Scientist: The site on ribosomal protein uL23 from Chthonomonas offers a strand's backbone and an exposed helical phenylalanine among lysines and glutamines. How does a binder satisfy both greasy and polar groups?

The target is MRDPHEIIERPLLTEKTNAQAGLNKYHFRVRLDANKFEIAQAIQTIYAHQGVKVLSVNTMRVKGKKRRALVRGGKPGYSPTWKKAIVTTDRPLTLFEGV

The starting 67-residue minibinder is GDDDDPNSPLTAQIVKYKGRTYQLYFYMSKKKQRVRVMDKNGRFYPPAVVKSRAEGVAYMKRIIDAQ

Computed backbone of the complex, before any changes:
């Protein structure tokens, strides 16, 4: 397995994702080439000390945003497509420990 | 290899066996149903082709007993 922290890039924290945390659903930005098994394993490995079990992983690709031209005389650039994962656990997950 | 189907979630069946809990993930790959078993520490066991969920549970018991 690749380094779990390379697979799970960061949690996504918005009002909508915070509301879903009450349902044990957590949103992450993940590597574009990560599959659902790698994501499930990475989450369970990172948070094993909390005793969580990954019940579900759902993934989707998110289109990058159109941006103004980044170079003189160039075409407008786009931010890259990225992958989002929604992970459901059997118990509440604390995303930030040791702060 | 094992394809990532964007239209279906990966979901677990929770099975208790010999005082421990395991997640069984059933999925389609290369037109066959397969099972992967994960323990509480994130260890995946080798996958197997299965015809049913009952076969997946039997496979889990067999690989755990072989430890």
């Amino acid at each position: 397995m690749r380094d779990p922290h390379e697979i799970i890039e960061r949690p996504l924290l918005t009002e909508k994702t915070n509301a879903q945390a009450g349902l044990n659903k957590y949103h992450f930005r993940v590597r574009l080439d990560a599959n659902k098994f790698e994501i499930a394993q990475a989450i369970q490995t990172i948070y094993a000390h909390q005793g969580v079990k990954v019940l579900s992983v759902n993934t989707m690709r998110v289109k990058g945003k159109k941006r103004r031209a980044l170079v003189r005389g160039g075409k407008p650039g786009y931010s890259p497509t990225w992958k989002k994962a929604i992970v459901t656990t059997d118990r509440p997950l604390t995303l930030f420990e040791g702060v | 290899g094992d394809d990532d189907d964007p239209n279906s979630p990966l979901t677990a069946q929770i099975v208790k066996y010999k005082g421990r809990t395991y997640q069984l993930y059933f999925y389609m790959s290369k037109k066959k149903q397969r099972v992967r078993v994960m323990d509480k520490n994130g260890r995946f066991y080798p996958p197997a082709v299965v015809k049913s969920r009952a076969e997946g549970v039997a496979y889990m018991k067999r690989i755990i007993d072989a430890q």

Colleague: Its first strand pairs with target L55 and V57, while other strands and loops cover target K36, F37, Q41 and Q44. All structures and binding effects here are predicted from modelled interfaces, not measured.

Scientist: Each step modifies the current lead, initially that design. Is D2N+D4E+A12I bad news for binding?

Colleague: Yes, predicted binding suffers badly. In the lead, loop residue D2 grazes target N35, D4 forms salt bridges with target K36 and K83, and A12 pairs with target L55. The variant has no reliable pose, so the cause is unclear.

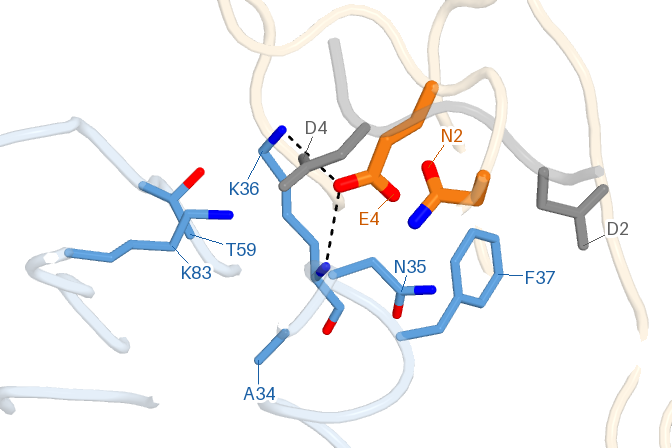
D4E and D2N near target N35, K36 and K83, with old side chains gray, new ones orange and target residues blue. In every panel, a dashed line is a polar contact in that particular model; a bond that most other predictions lack is treated as absent in the text.

Scientist: Does S8E+A12M impair binding?

Colleague: Yes, severely, the prediction says. Loop position 8 keeps its backbone bond to target K36, and M12 stays paired while reaching target V54. Despite gains elsewhere, binder P9, I14 and T21 lose their packing, so the longer methionine may shift the sheet.

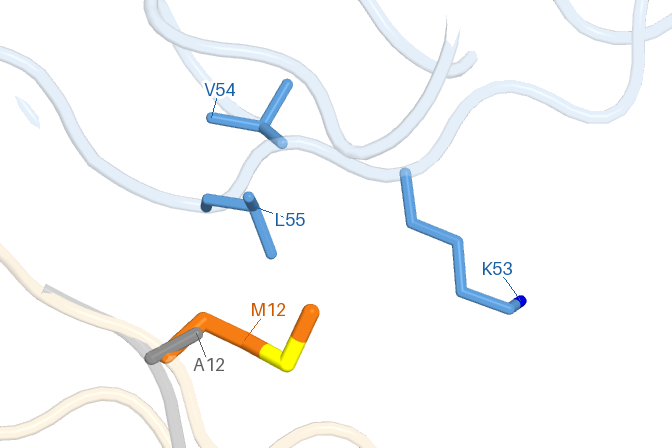
A12M beside target K53, V54 and L55.

Scientist: Does P6D+P9V+F44Q leave affinity intact?

Colleague: No, predicted affinity plummets, with no dependable pose. Binder P9 normally rests on target N58, and F44 on target F37 and Q41. Removing both prolines could loosen their loop, and glutamine gives up aromatic packing.

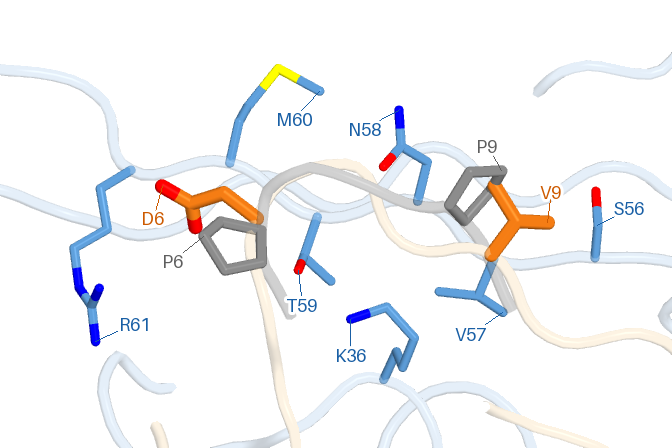
P9V and P6D near target K36, N58 and T59.

Scientist: Is D2Q+L10F predicted to strengthen or weaken binding?

Colleague: To weaken it greatly, leaving the placement uncertain. D2 is peripheral, but first-strand L10 lies against target K36 and F37 and pairs with target V57. A rigid ring may not fit there.

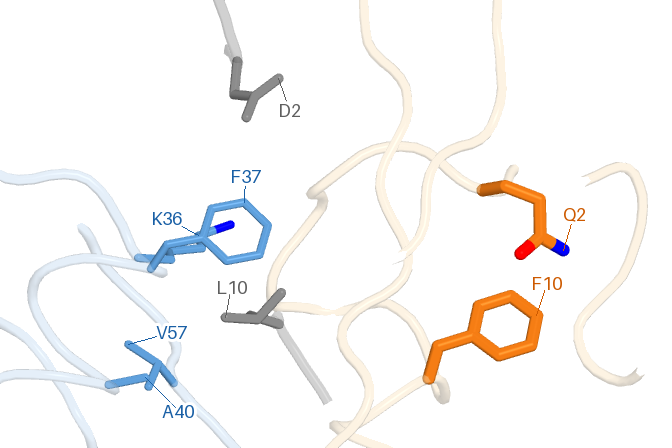
L10F and D2Q overlaid on the earlier pose, with target K36, F37 and V57.

Scientist: Tell me if L10A+K40Q compromises binding.

Colleague: Yes, heavily, and the model cannot settle on a pose. Binder loop residue K40 bonds to target Q44 through its backbone, which glutamine could also do. I suspect alanine is too short to replace leucine against target F37.

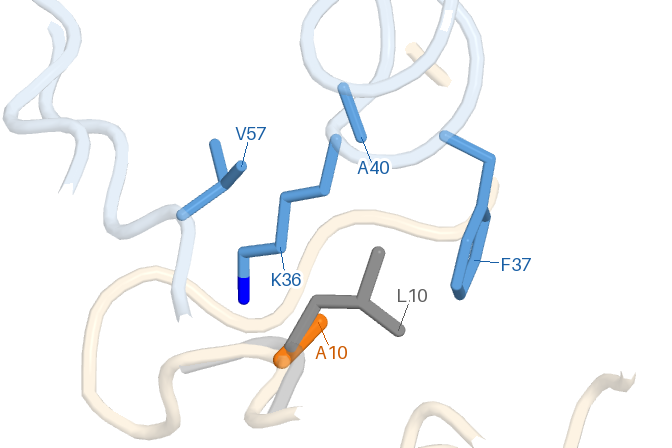
L10A beside target K36, F37 and V57.

Scientist: If S8N+I14W+Q23E were made, would binding suffer?

Colleague: Yes, a steep fall is predicted, without a credible complex. In the lead, S8 contributes backbone, I14 touches target L55, and second-strand Q23 hydrogen-bonds to target Q44. Tryptophan could crowd the strand, while glutamate loses the amide's hydrogen-bond donor.

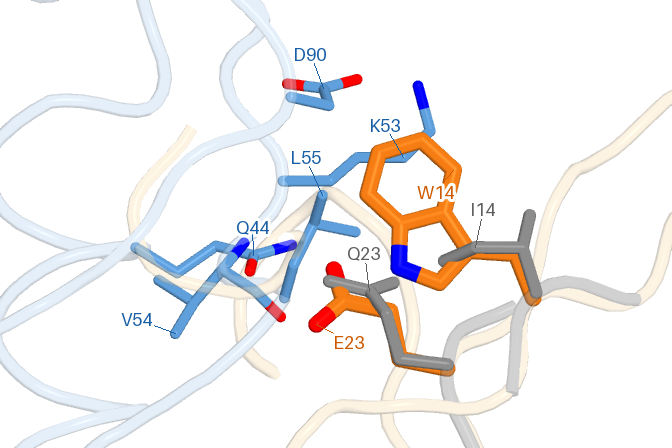
Q23E and I14W overlaid on the earlier pose, near target Q44, K53 and L55.

Scientist: Is D4A+P6W+L10Y+Y25I bad news?

Colleague: Yes, very bad for predicted binding, and no clear pose emerges. It removes D4's salt bridges and the bond from binder Y25 to target V54's backbone, while adding bulky rings at 6 and 10. Any could contribute.

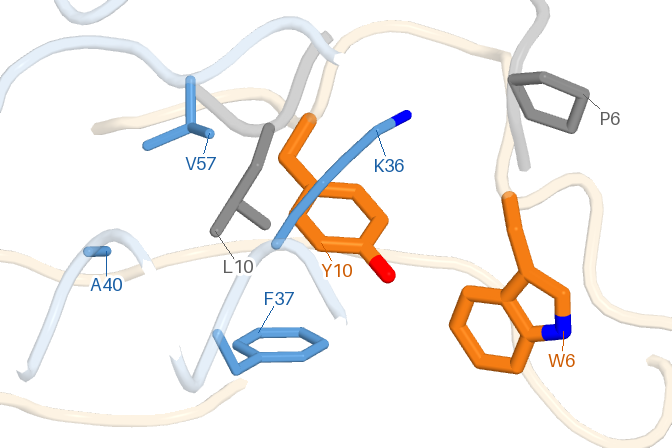
L10Y and P6W overlaid on the earlier pose, near target K36 and F37.

Scientist: Does I14F+F44M impair binding?

Colleague: Yes, modelled binding deteriorates sharply, and the docking is unresolved. Both positions stay hydrophobic, so shape may matter: a ring replaces the branched chain on target L55, and a flexible chain replaces the ring on target F37.

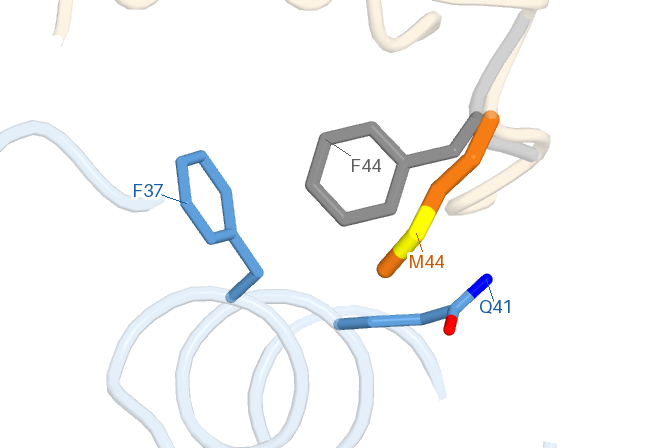
F44M overlaid on the earlier pose, beside target F37 and Q41.

Scientist: Does L10Q+A12V leave affinity intact?

Colleague: No, computed affinity drops a long way, with no trustworthy pose. Glutamine brings a polar amide where leucine meets target F37, and valine adds bulk beside target L55. Either might disturb the strand pairing.

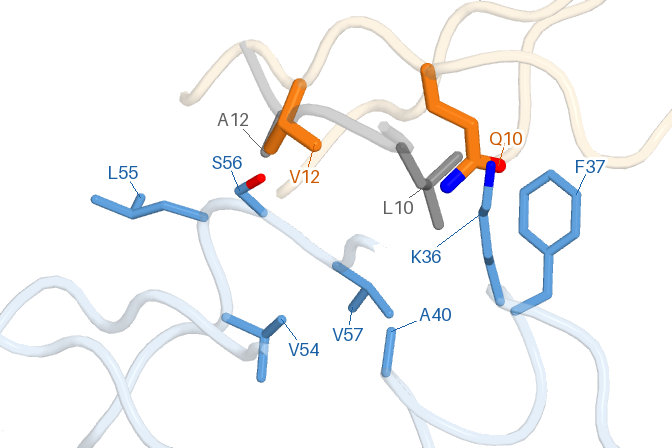
L10Q and A12V overlaid on the earlier pose, near target F37, L55 and V57.

Scientist: Should L10A+A12I+D39A strengthen or weaken binding?

Colleague: It is predicted to weaken it markedly, again without a secure placement. Binder D39 reaches target Q44 through its backbone, so I look first to the paired strand, where shrinking 10 and enlarging 12 may spoil the fit.

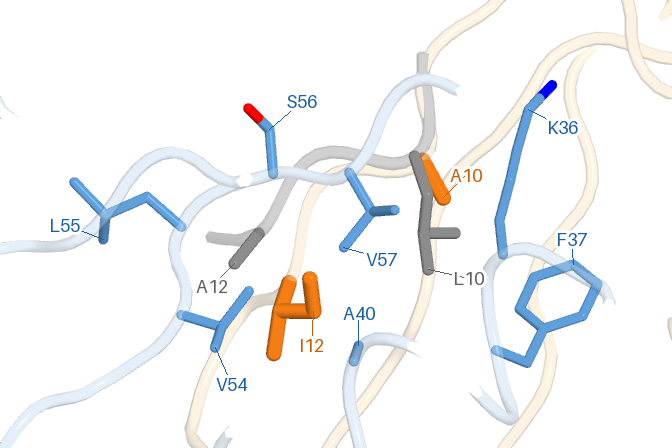
L10A and A12I near target F37, L55 and V57.

Scientist: Tell me if D4N+D5H+M38E+F44L compromises binding.

Colleague: Yes, drastically in the prediction, which finds no convincing pose. Two acids near target K36 disappear, and F44 loses its ring. Third-strand M38 covers target A40, Q41 and Q44, where a partly buried charge could be costly.

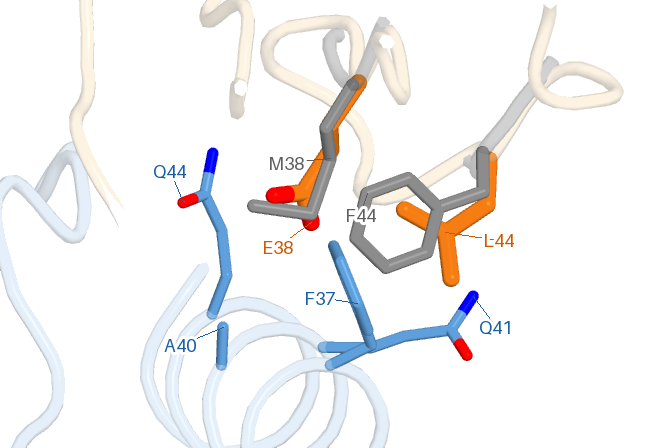
M38E and F44L overlaid on the earlier pose, near target F37, A40, Q41 and Q44.

Scientist: With A12I+I14T+T21N+Q23L, would binding suffer?

Colleague: Yes, it is expected to weaken, though less drastically. I12 stays paired but packs on target V54 instead of L55. T14 loses target L55, N21 loses target K53, and L23 loses both K53 and the bond to target Q44. This end of the interface seems to loosen, and the starting design remains the current lead.

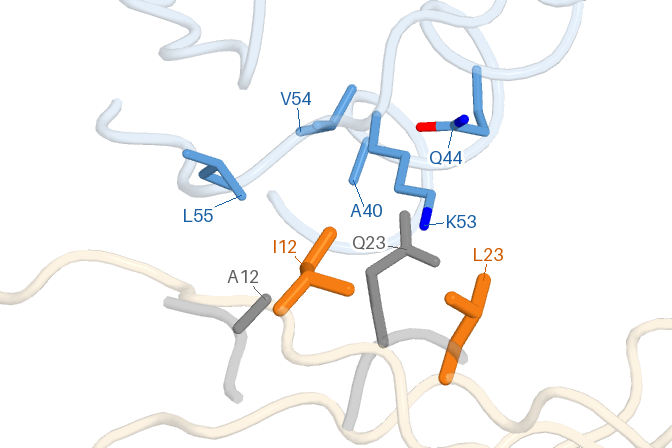
A12I and Q23L near target Q44, K53, V54 and L55.

Scientist: Is T11I+Y25F+R53K bad news?

Colleague: No, predicted binding rises, and this becomes the current lead. Without its hydroxyl, second-strand F25 packs on target V54 instead of bonding to its backbone, perhaps suiting that nonpolar patch. Position 11 still only brushes target L55 and S56, and binder helix position 53 has no lasting contact. Binder D39 and K40 lose their bonds to target Q44. No single substitution can take the credit.

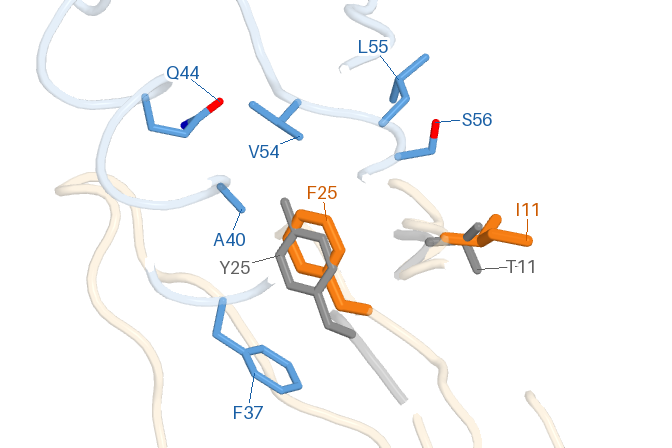
Y25F and T11I near target V54, L55 and S56.

Scientist: Does Q23Y+R43D impair binding?

Colleague: Yes, the predicted loss is large, with no firm pose. In the current lead, Q23 bonds to target Q44 and V54's backbone and lies against target K53. Tyrosine probably cannot reproduce that network, though reversing the charge at loop position 43, near target Q41, could also matter.

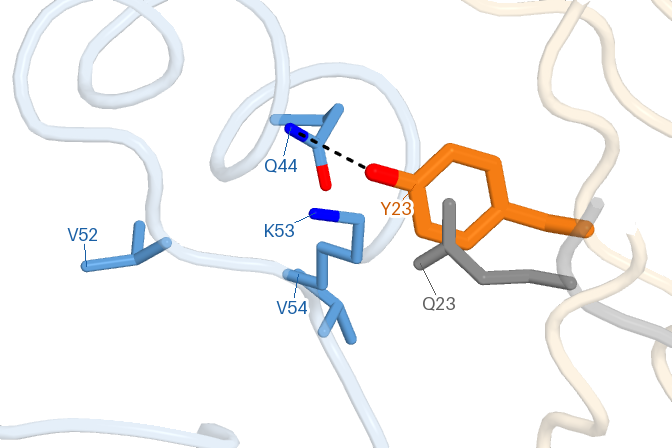
Q23Y beside target Q44, K53 and V54.

Scientist: Does R36K+K40E leave affinity intact?

Colleague: Predicted affinity actually increases, so both are carried forward. The binder's third-strand K36 packs on target F37 as arginine did, and position 40 has no regular contact before or after. Binder F25 takes over from M38 against target A40. These contacts don't clearly explain the gain.

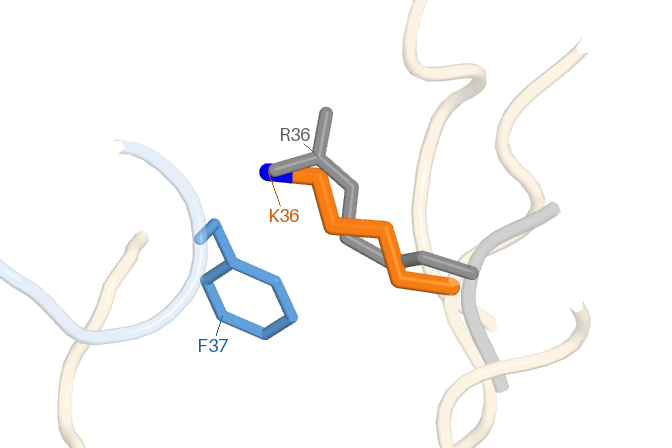
Binder R36K beside target F37.

Scientist: Is P9R+L10K predicted to strengthen or weaken binding?

Colleague: To weaken it greatly, with no well-defined complex. Positive charges replace the proline on target N58 and the leucine on target K36 and F37. Repulsion from that lysine and lost hydrophobic packing are both plausible.

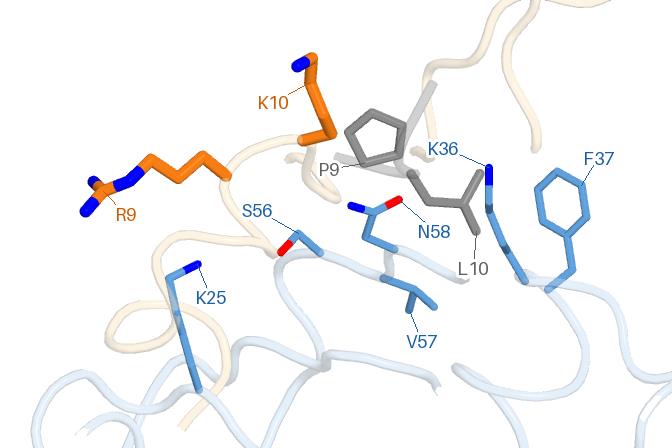
L10K and P9R overlaid on the earlier pose, near target K36, F37 and N58.

Scientist: Tell me if D5E+L10I+K51S+I63L compromises binding.

Colleague: It doesn't; predicted binding strengthens, making this the current lead. The longer E5 forms a salt bridge with target K36, where aspartate offered a backbone bond. I10 keeps leucine's packing and pairing and adds packing on target V57, and binder P6 settles against target K36 and F37. Loop position 51 and helix position 63 make no sustained contact. The closer fit around target K36 probably helps, though the substitutions aren't separated.

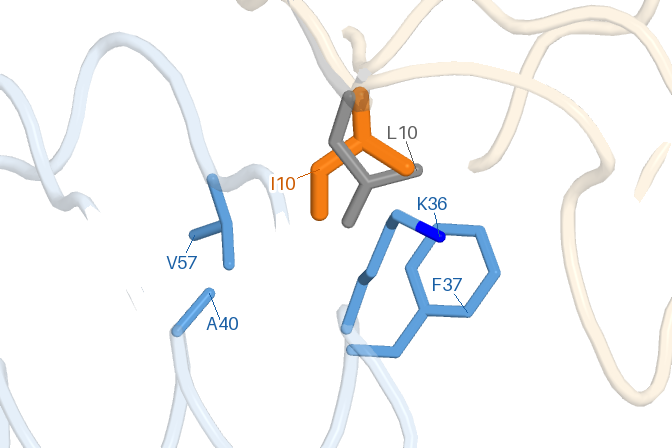
L10I beside target K36, F37 and V57.

Scientist: If A12K+I14P were made, would binding suffer?

Colleague: Yes, predicted binding collapses, and the pose is uncertain. A12 pairs with target L55, and I14 packs on target K53 and L55. Lysine brings bulk and charge, while proline lacks a backbone NH and may distort the strand.

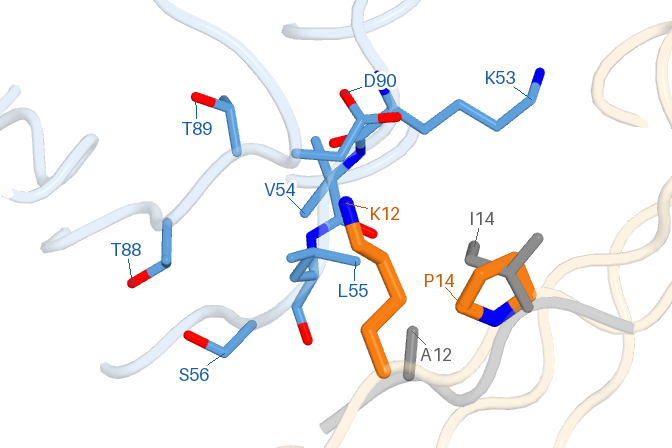
A12K and I14P overlaid on the earlier pose, near target K53, V54 and L55.

Scientist: Which design is best overall?

Colleague: The one carrying D5E+L10I+T11I+Y25F+R36K+K40E+K51S+R53K+I63L, with a confidently modelled interface and far better predicted binding than the start.

Its sequence is GDDDEPNSPIIAQIVKYKGRTYQLFFYMSKKKQRVKVMDENGRFYPPAVVSSKAEGVAYMKRLIDAQ

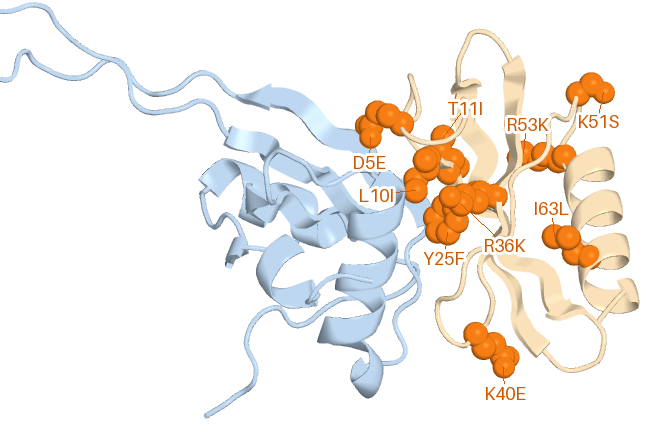
The final complex, with the target pale blue, the binder pale orange and side chains changed from the start as orange spheres.

Scientist: So what does this target want?

Colleague: The predictions favor a strand paired with target L55 and V57, carrying a branched aliphatic residue at binder position 10, a small alanine at 12 and isoleucine at 14. Binder Y27, K36 and F44 surround target F37, while F25 covers target A40. Glutamine at 23 links target Q44 to the target's strand, glutamate at 5 meets target K36, and prolines at 6 and 9 pack alongside.

Since substitutions always come in groups, the warnings are inferences. The predictions argue against aromatic, polar or tiny side chains at 10, enlarging 12, rings at 14, and replacing Q23 or F44.